Student: An exposed methionine, with a phenylalanine and two arginines nearby, marks this site on a phosphate ABC transporter substrate-binding protein from Verrucomicrobiota.

Target: MKKFFLHVALIALASGLCTSLHAEPVLAAHPGLKEKNLDADDMKAVLLGKRVTLGDTRVIIIIAKTGDAQEAFLKDHVGMTTSQFQTHWRRLFMTGGGSAPKVVETEADACKLAAETPGAITVADSAAVTNGLISLGK

Starting minibinder: MTKKEFIKILKKMLNPAGKEPVPKRFLKRMIEMLENGDYDIEEAIDDLEYFYPKYPDAREYVKELLEELQ

In silico complex, binder last:
């Protein structure tokens, strides 16, 4: 009984901490990317594929099929749902405007793939940007 | 029709018949997405209709592709 009580208290505390921190979605990138700290206009241009390079590196967009952080970020910064964003980048690729988008199941998978892919950019929770990624902006 | 069958049709249309309304580079990119990504036939037909909506009609173009398979 006491061990179960401690587990419940620990879970509740962890949940409270997560909600209190307001983990903010950020534009995350592979750490080899030379340009950093994009302003809002530059982030929008990259997200929409109006700017397809950062420094010497061609941008590779990684899109998670699910994720509240990504959904909120895309809505706030480019006015798109995740589905609209996927369609946008797919169609951009077909006309030669950008690299083929990479689609993965979850935001965690997107972060993992971004850390392994030079030139990769994805939306990530700021808490997930600690190892193997850099932040380009919020 | 399966995704593999649709890809075969697209690959046949890359041959130099010279009549297809869709540029060969677009078809090559569509095949790449179908082979390597989370992209299906319904999305591919939607993209054909979006980029090449009129003459030739995307449905007629897909119909011609299917006839090549038979």
């Amino acid at each position: 009984m006491k061990k179960f009580f401690l587990h419940v208290a620990l879970i509740a505390l962890a949940s409270g901490l997560c909600t209190s921190l307001h983990a903010e979605p950020v534009l995350a990138a592979h750490p080899g990317l030379k340009e950093k700290n994009l302003d809002a206009d530059d982030m929008k241009a990259v997200l929409l594929g109006k700017r397809v390079t950062l420094g010497d590196t061609r941008v590779i967009i990684i899109i998670a099929k699910t994720g509240d952080a990504q959904e909120a970020f895309l809505k706030d910064h480019v006015g798109m749902t995740t589905s609209q964003f996927q369609t946008h980048w797919r169609r951009l690729f077909m006309t030669g405007g950008g690299s083929a988008p990479k689609v993965v199941e979850t935001e965690a998978d997107a972060c993992k793939l971004a850390a392994e892919t030079p030139g990769a950019i994805t939306v990530a929770d700021s808490a997930a940007v600690t190892n193997g990624l850099i932040s380009l902006g919020k | 029709m399966t995704k593999k069958e649709f890809i075969k049709i697209l690959k046949k249309m890359l041959n130099p018949a010279g009549k297809e309304p869709v540029p060969k580079r677009f078809l090559k990119r569509m095949i790449e997405m179908l082979e390597n990504g989370d992209y299906d036939i319904e999305e591919a037909i939607d993209d054909l209709e979006y980029f090449y909506p009129k003459y030739p009609d995307a449905r007629e173009y897909v119909k011609e592709l299917l006839e090549e398979l038979q």

How do they meet?

Tutor: The binder's second and third helices surround that methionine, target M94. The second also covers target F93, while the third pairs acids with target R90 and R91. All structures and outcomes here are computed, and none is measured.

Student: Take a candidate with three binder swaps: R to L at position 29, M to F at 33 and D to W at 47. The originals touch target R90, F93, M94 and P101, with D47 salt-bridging both arginines.

Tutor: The calculation strongly disfavors it and finds no reliable pose. Losing the salt bridges may matter, but no swap is isolated.

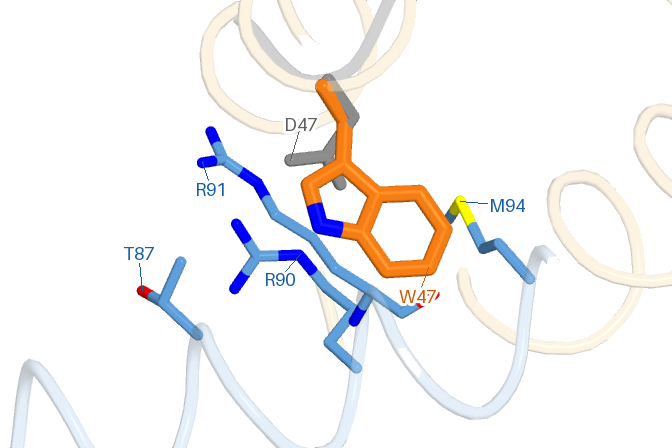
D to W at 47 on the earlier pose, old side chain gray and new orange, with target R90, R91 and M94 blue. Dashes in these pictures mark polar contacts in a single prediction; only those that persist from model to model count as bonds in the text.

Student: What about R to Y at position 29? The arginine lies against target F93 and M94, hydrogen-bonding to the latter's backbone.

Tutor: It is predicted to bind more weakly. Tyrosine keeps that packing and reaches target A100, but the hydrogen bond and some neighboring contacts vanish, which probably outweighs the gain.

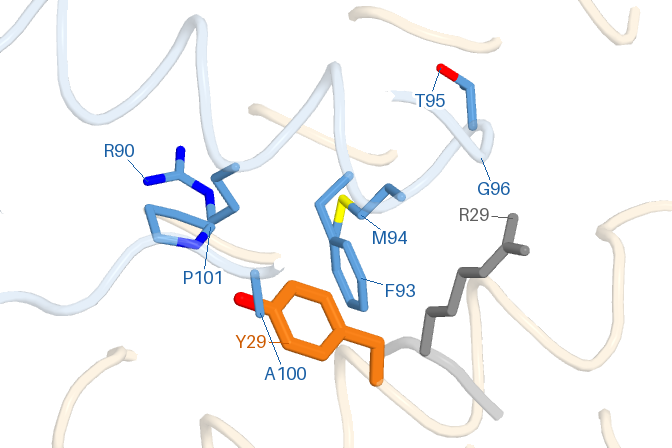
R to Y at 29, beside target F93, M94 and A100.

Student: And Y to K at position 50, where the ring rests on target R91?

Tutor: Predicted binding is far weaker, with no dependable placement. Lysine likely sacrifices ring packing while bringing positive charges together.

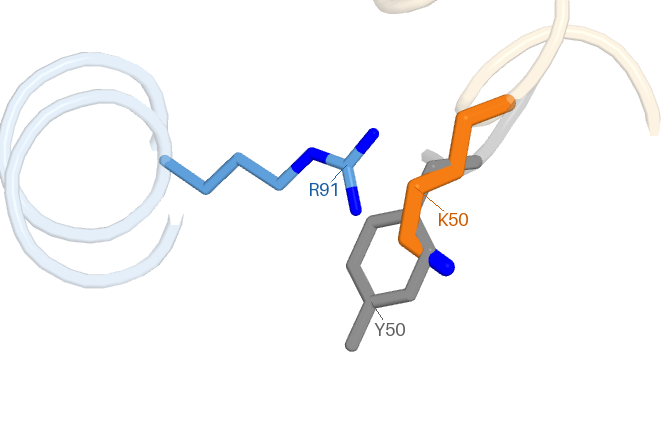
Y to K at 50, beside target R91.

Student: Binder E32 touches target F93. What does E to V at position 32 do?

Tutor: The prediction is essentially unchanged. Valine makes no lasting contact, suggesting that the glutamate contributes little.

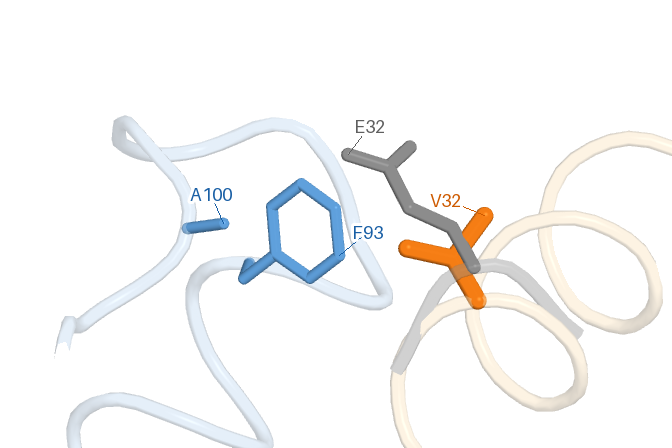
E to V at 32, near target F93 and A100.

Student: Back at the tyrosine on target R91, how about Y to W at position 50?

Tutor: This candidate is predicted to bind more tightly and becomes the current lead. The larger ring spans target R91 and T95, a plausible source of the gain. Binder R25 also reaches target G96, and binder R29 bonds to target F93's backbone.

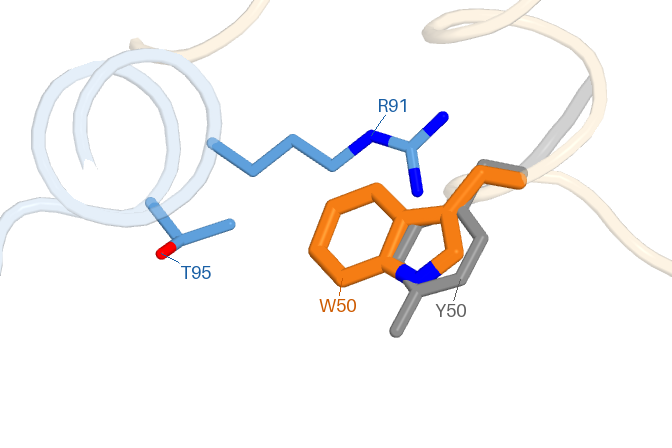
Y to W at 50, with target R91 and T95.

Student: Binder D38 forms a salt bridge with target K65 but sits near target E105. What of D to N at position 38?

Tutor: The calculation has no real preference, so aspartate stays. Asparagine rests against target V103; losing both an attraction and a repulsion may even out.

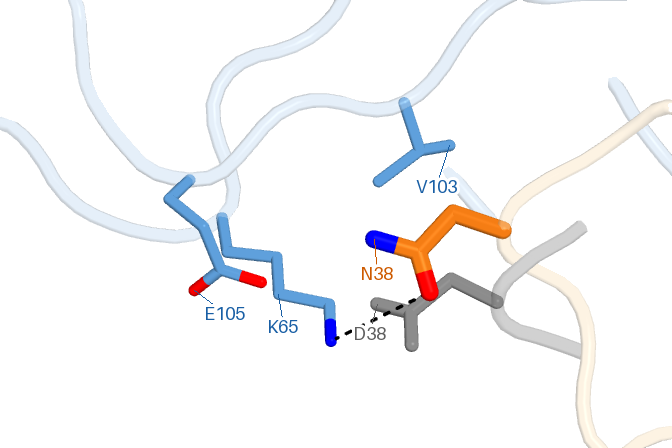
D to N at 38, among target K65, V103 and E105.

Student: And R to Q at position 29, where arginine holds target F93's backbone?

Tutor: That is disfavored by the calculation. Glutamine still touches target F93 and M94 but misses the hydrogen bond, perhaps because it is shorter.

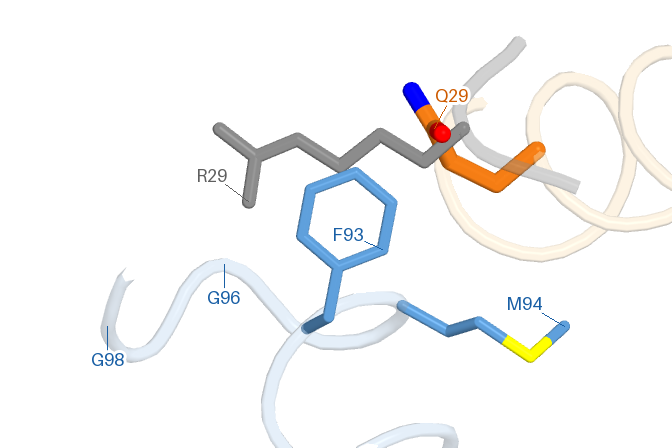
R to Q at 29, with target F93 and M94.

Student: Consider E to V at position 32, D to V at 38 and D to F at 46. These acids respectively graze target F93, pair with target K65 and graze target R91.

Tutor: Much weaker binding is predicted. V32 has no stable contact, V38 meets target K65 and V103, and F46 gains packing and a backbone hydrogen bond with target R91. Removing three acids near a positive surface may cost more than those contacts return.

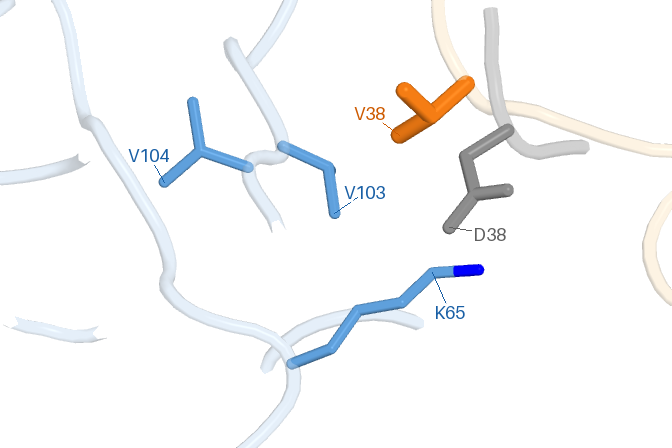
D to V at 38, near target K65 and V103.

Student: What about W to H at position 50, the ring spanning target R91 and T95?

Tutor: It is expected to bind more weakly. Histidine reaches only target R91, consistent with a broad ring suiting this spot.

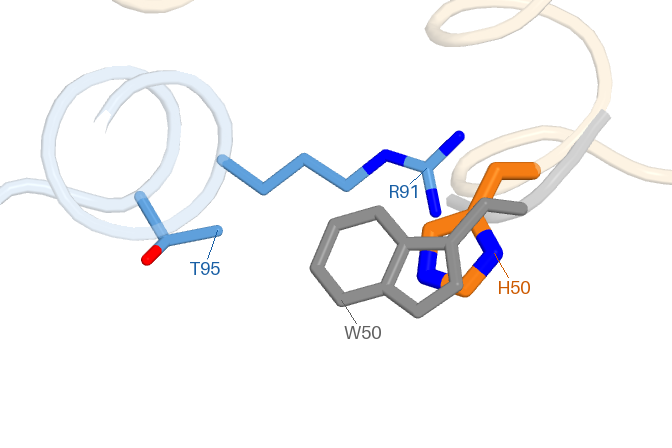
W to H at 50, beside target R91 and T95.

Student: Suppose we combine R to L at position 29, D to Y at 47 and W to E at 50. The originals engage target F93 and M94, both arginines, and T95.

Tutor: The combination is heavily disfavored, and no convincing complex emerges. It removes hydrogen-bonding, acidic and aromatic groups together, so the blame cannot be divided.

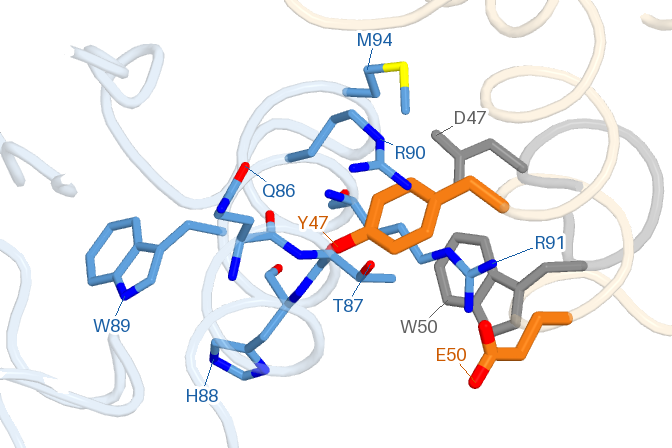
D to Y at 47 and W to E at 50, overlaid on the earlier pose near target R90 and R91.

Student: How about R to I at position 29, M to W at 33 and D to F at 46? The first two cover target R90, F93 and M94; the aspartate brushes target R91.

Tutor: It is predicted to bind far more weakly. Yet I29 and W33 both touch target F93 and M94, and F46 meets target T87 and R91. The contacts don't readily explain so large a drop, though R29's hydrogen bond is gone.

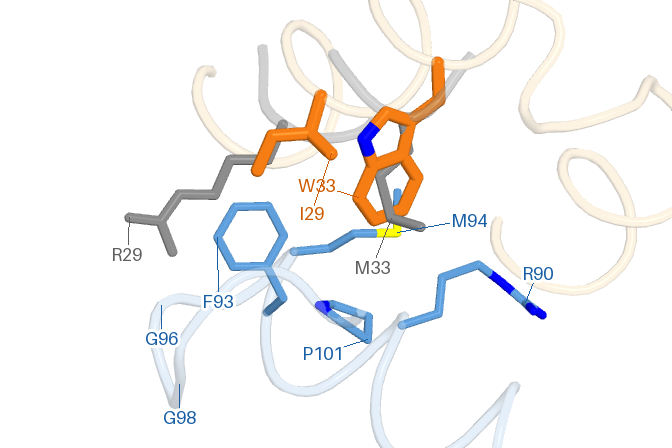
M to W at 33 and R to I at 29, with target R90, F93 and M94.

Student: And F to L at position 26, R to L at 29 and Y to S at 39? These chiefly contact target M94, F93 and R90, respectively.

Tutor: The calculation strongly disfavors this candidate, leaving its placement uncertain. Losing two rings and a hydrogen bond may leave the target helix poorly gripped.

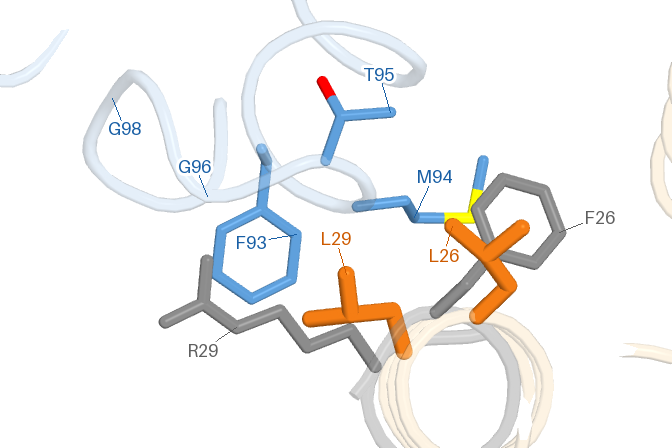
R to L at 29 and F to L at 26, on the earlier pose beside target F93 and M94.

Student: Take R to Q at position 25, F to V at 26 and R to V at 29. The arginines bond to the backbone of target T95 and F93, and the ring touches target M94.

Tutor: Predicted binding weakens. The valines keep contact with target M94, which Q25 only skims. Both backbone bonds disappear, a possible cause.

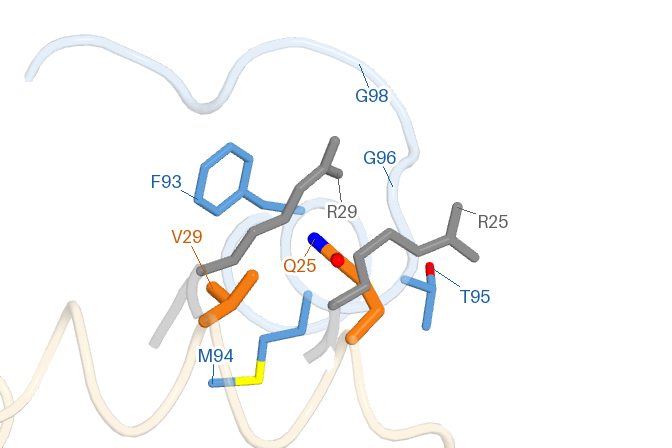
R to V at 29 and R to Q at 25, near target F93, M94 and T95.

Student: What of M to L at position 33, D to N at 38 and Y to M at 39? M33 touches target R90 and F93, D38 pairs with target K65, and Y39 leans on target R90.

Tutor: The calculation favors it, and all three join W50 in the current lead. L33 adds target M94 and P101, M39 adds target M94, and N38 hydrogen-bonds to the backbone of target P101 and V103. Since asparagine alone makes little difference, the gain seems to need at least one companion swap.

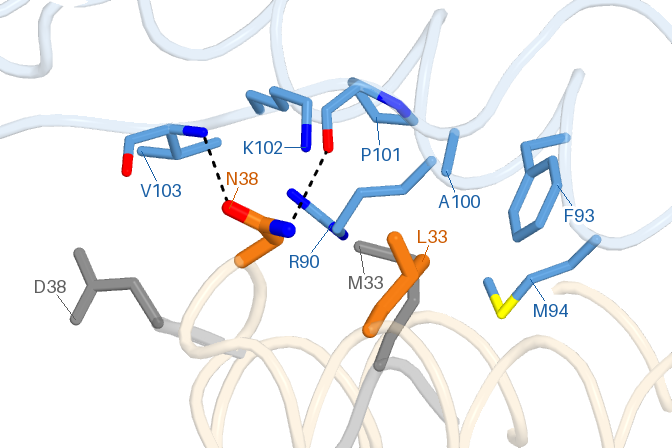
M to L at 33 and D to N at 38, with target F93, P101 and V103.

Student: Then R to D at position 29, M to T at 30 and N to W at 38? R29 and N38 hold the target's backbone, while M30 touches target M94.

Tutor: Binding is predicted to be much weaker, without a trustworthy pose. Backbone bonds and hydrophobic cover probably suffer together.

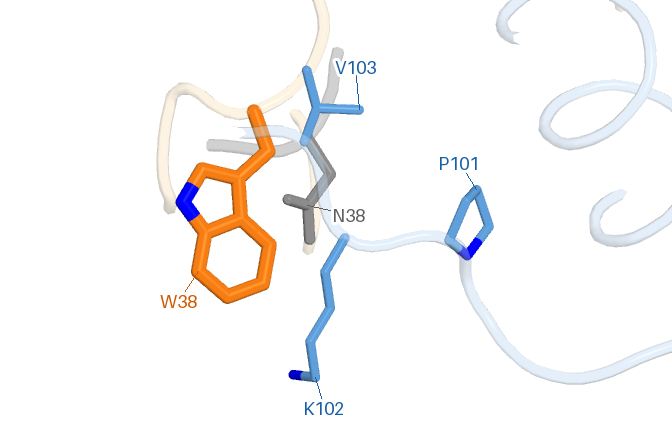
N to W at 38, on the earlier pose by target P101, K102 and V103.

Student: What about V to F at position 22, L to V at 34 and D to E at 40? None of the originals consistently touches the target.

Tutor: Tighter binding is predicted, making this the current lead. E40 forms a salt bridge with target K65, plausibly through its extra length. F22 and V34 stay off the interface, but packing shifts, with binder F51 replacing W50 on target T95, so no single swap earns the credit.

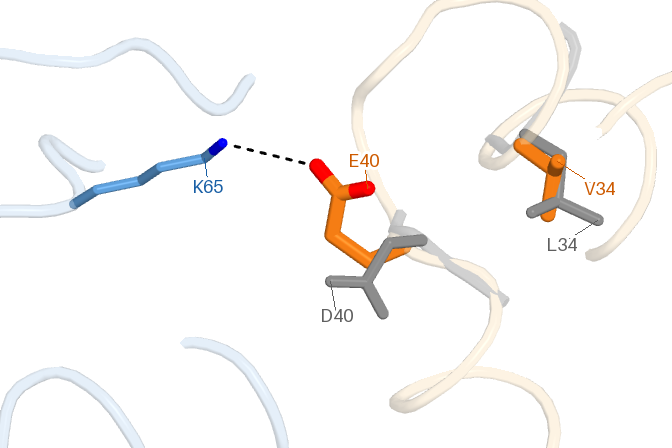
D to E at 40 and L to V at 34, with target K65.

Student: And R to K at position 29, L to S at 33 and F to D at 51? The first two share target F93, and the ring covers target R91 and T95.

Tutor: That is sharply disfavored, with no reliable arrangement. Making two hydrophobic contacts polar may be costly, and lysine may not reproduce arginine's bonding.

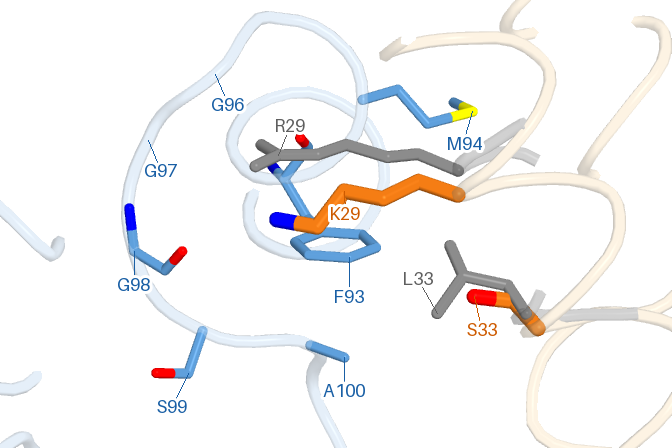
R to K at 29 and L to S at 33, on the earlier pose near target F93 and M94.

Student: Which design comes out best overall?

Tutor: The one carrying F22, L33, V34, N38, M39, E40 and W50, which is predicted to bind far more tightly than the start.

Its sequence: MTKKEFIKILKKMLNPAGKEPFPKRFLKRMIELVENGNMEIEEAIDDLEWFYPKYPDAREYVKELLEELQ

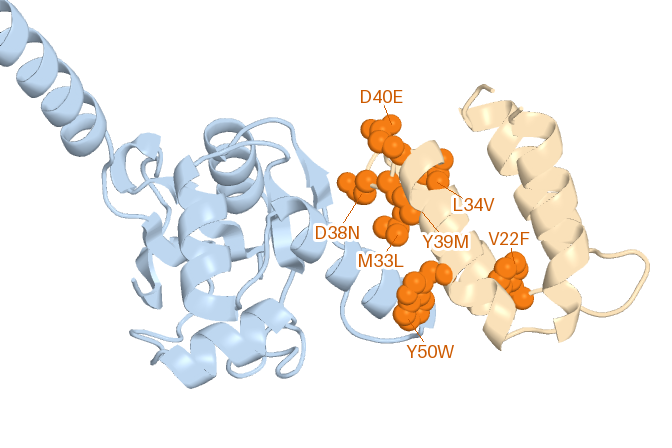
The final complex, target pale blue and binder pale orange, with side chains changed from the start as orange spheres.

Student: So what does this target want from a binder?

Tutor: The predictions favor hydrophobic cover over target F93, M94 and the stem of R90, supplied by binder F26, M30, L33 and M39. They favor arginine at binder position 29 for backbone bonding, and tryptophan at 50, beside F51, against target R91. Those two preferences have single-swap support.

Less directly, they favor binder acids at 43 and 47 facing the target arginines, glutamate at 40 facing target K65, and asparagine at 38 along the target strand. Position 32 appears tolerant. They argue against replacing R29, putting lysine or histidine at 50, or stripping several acids or hydrophobic contacts at once.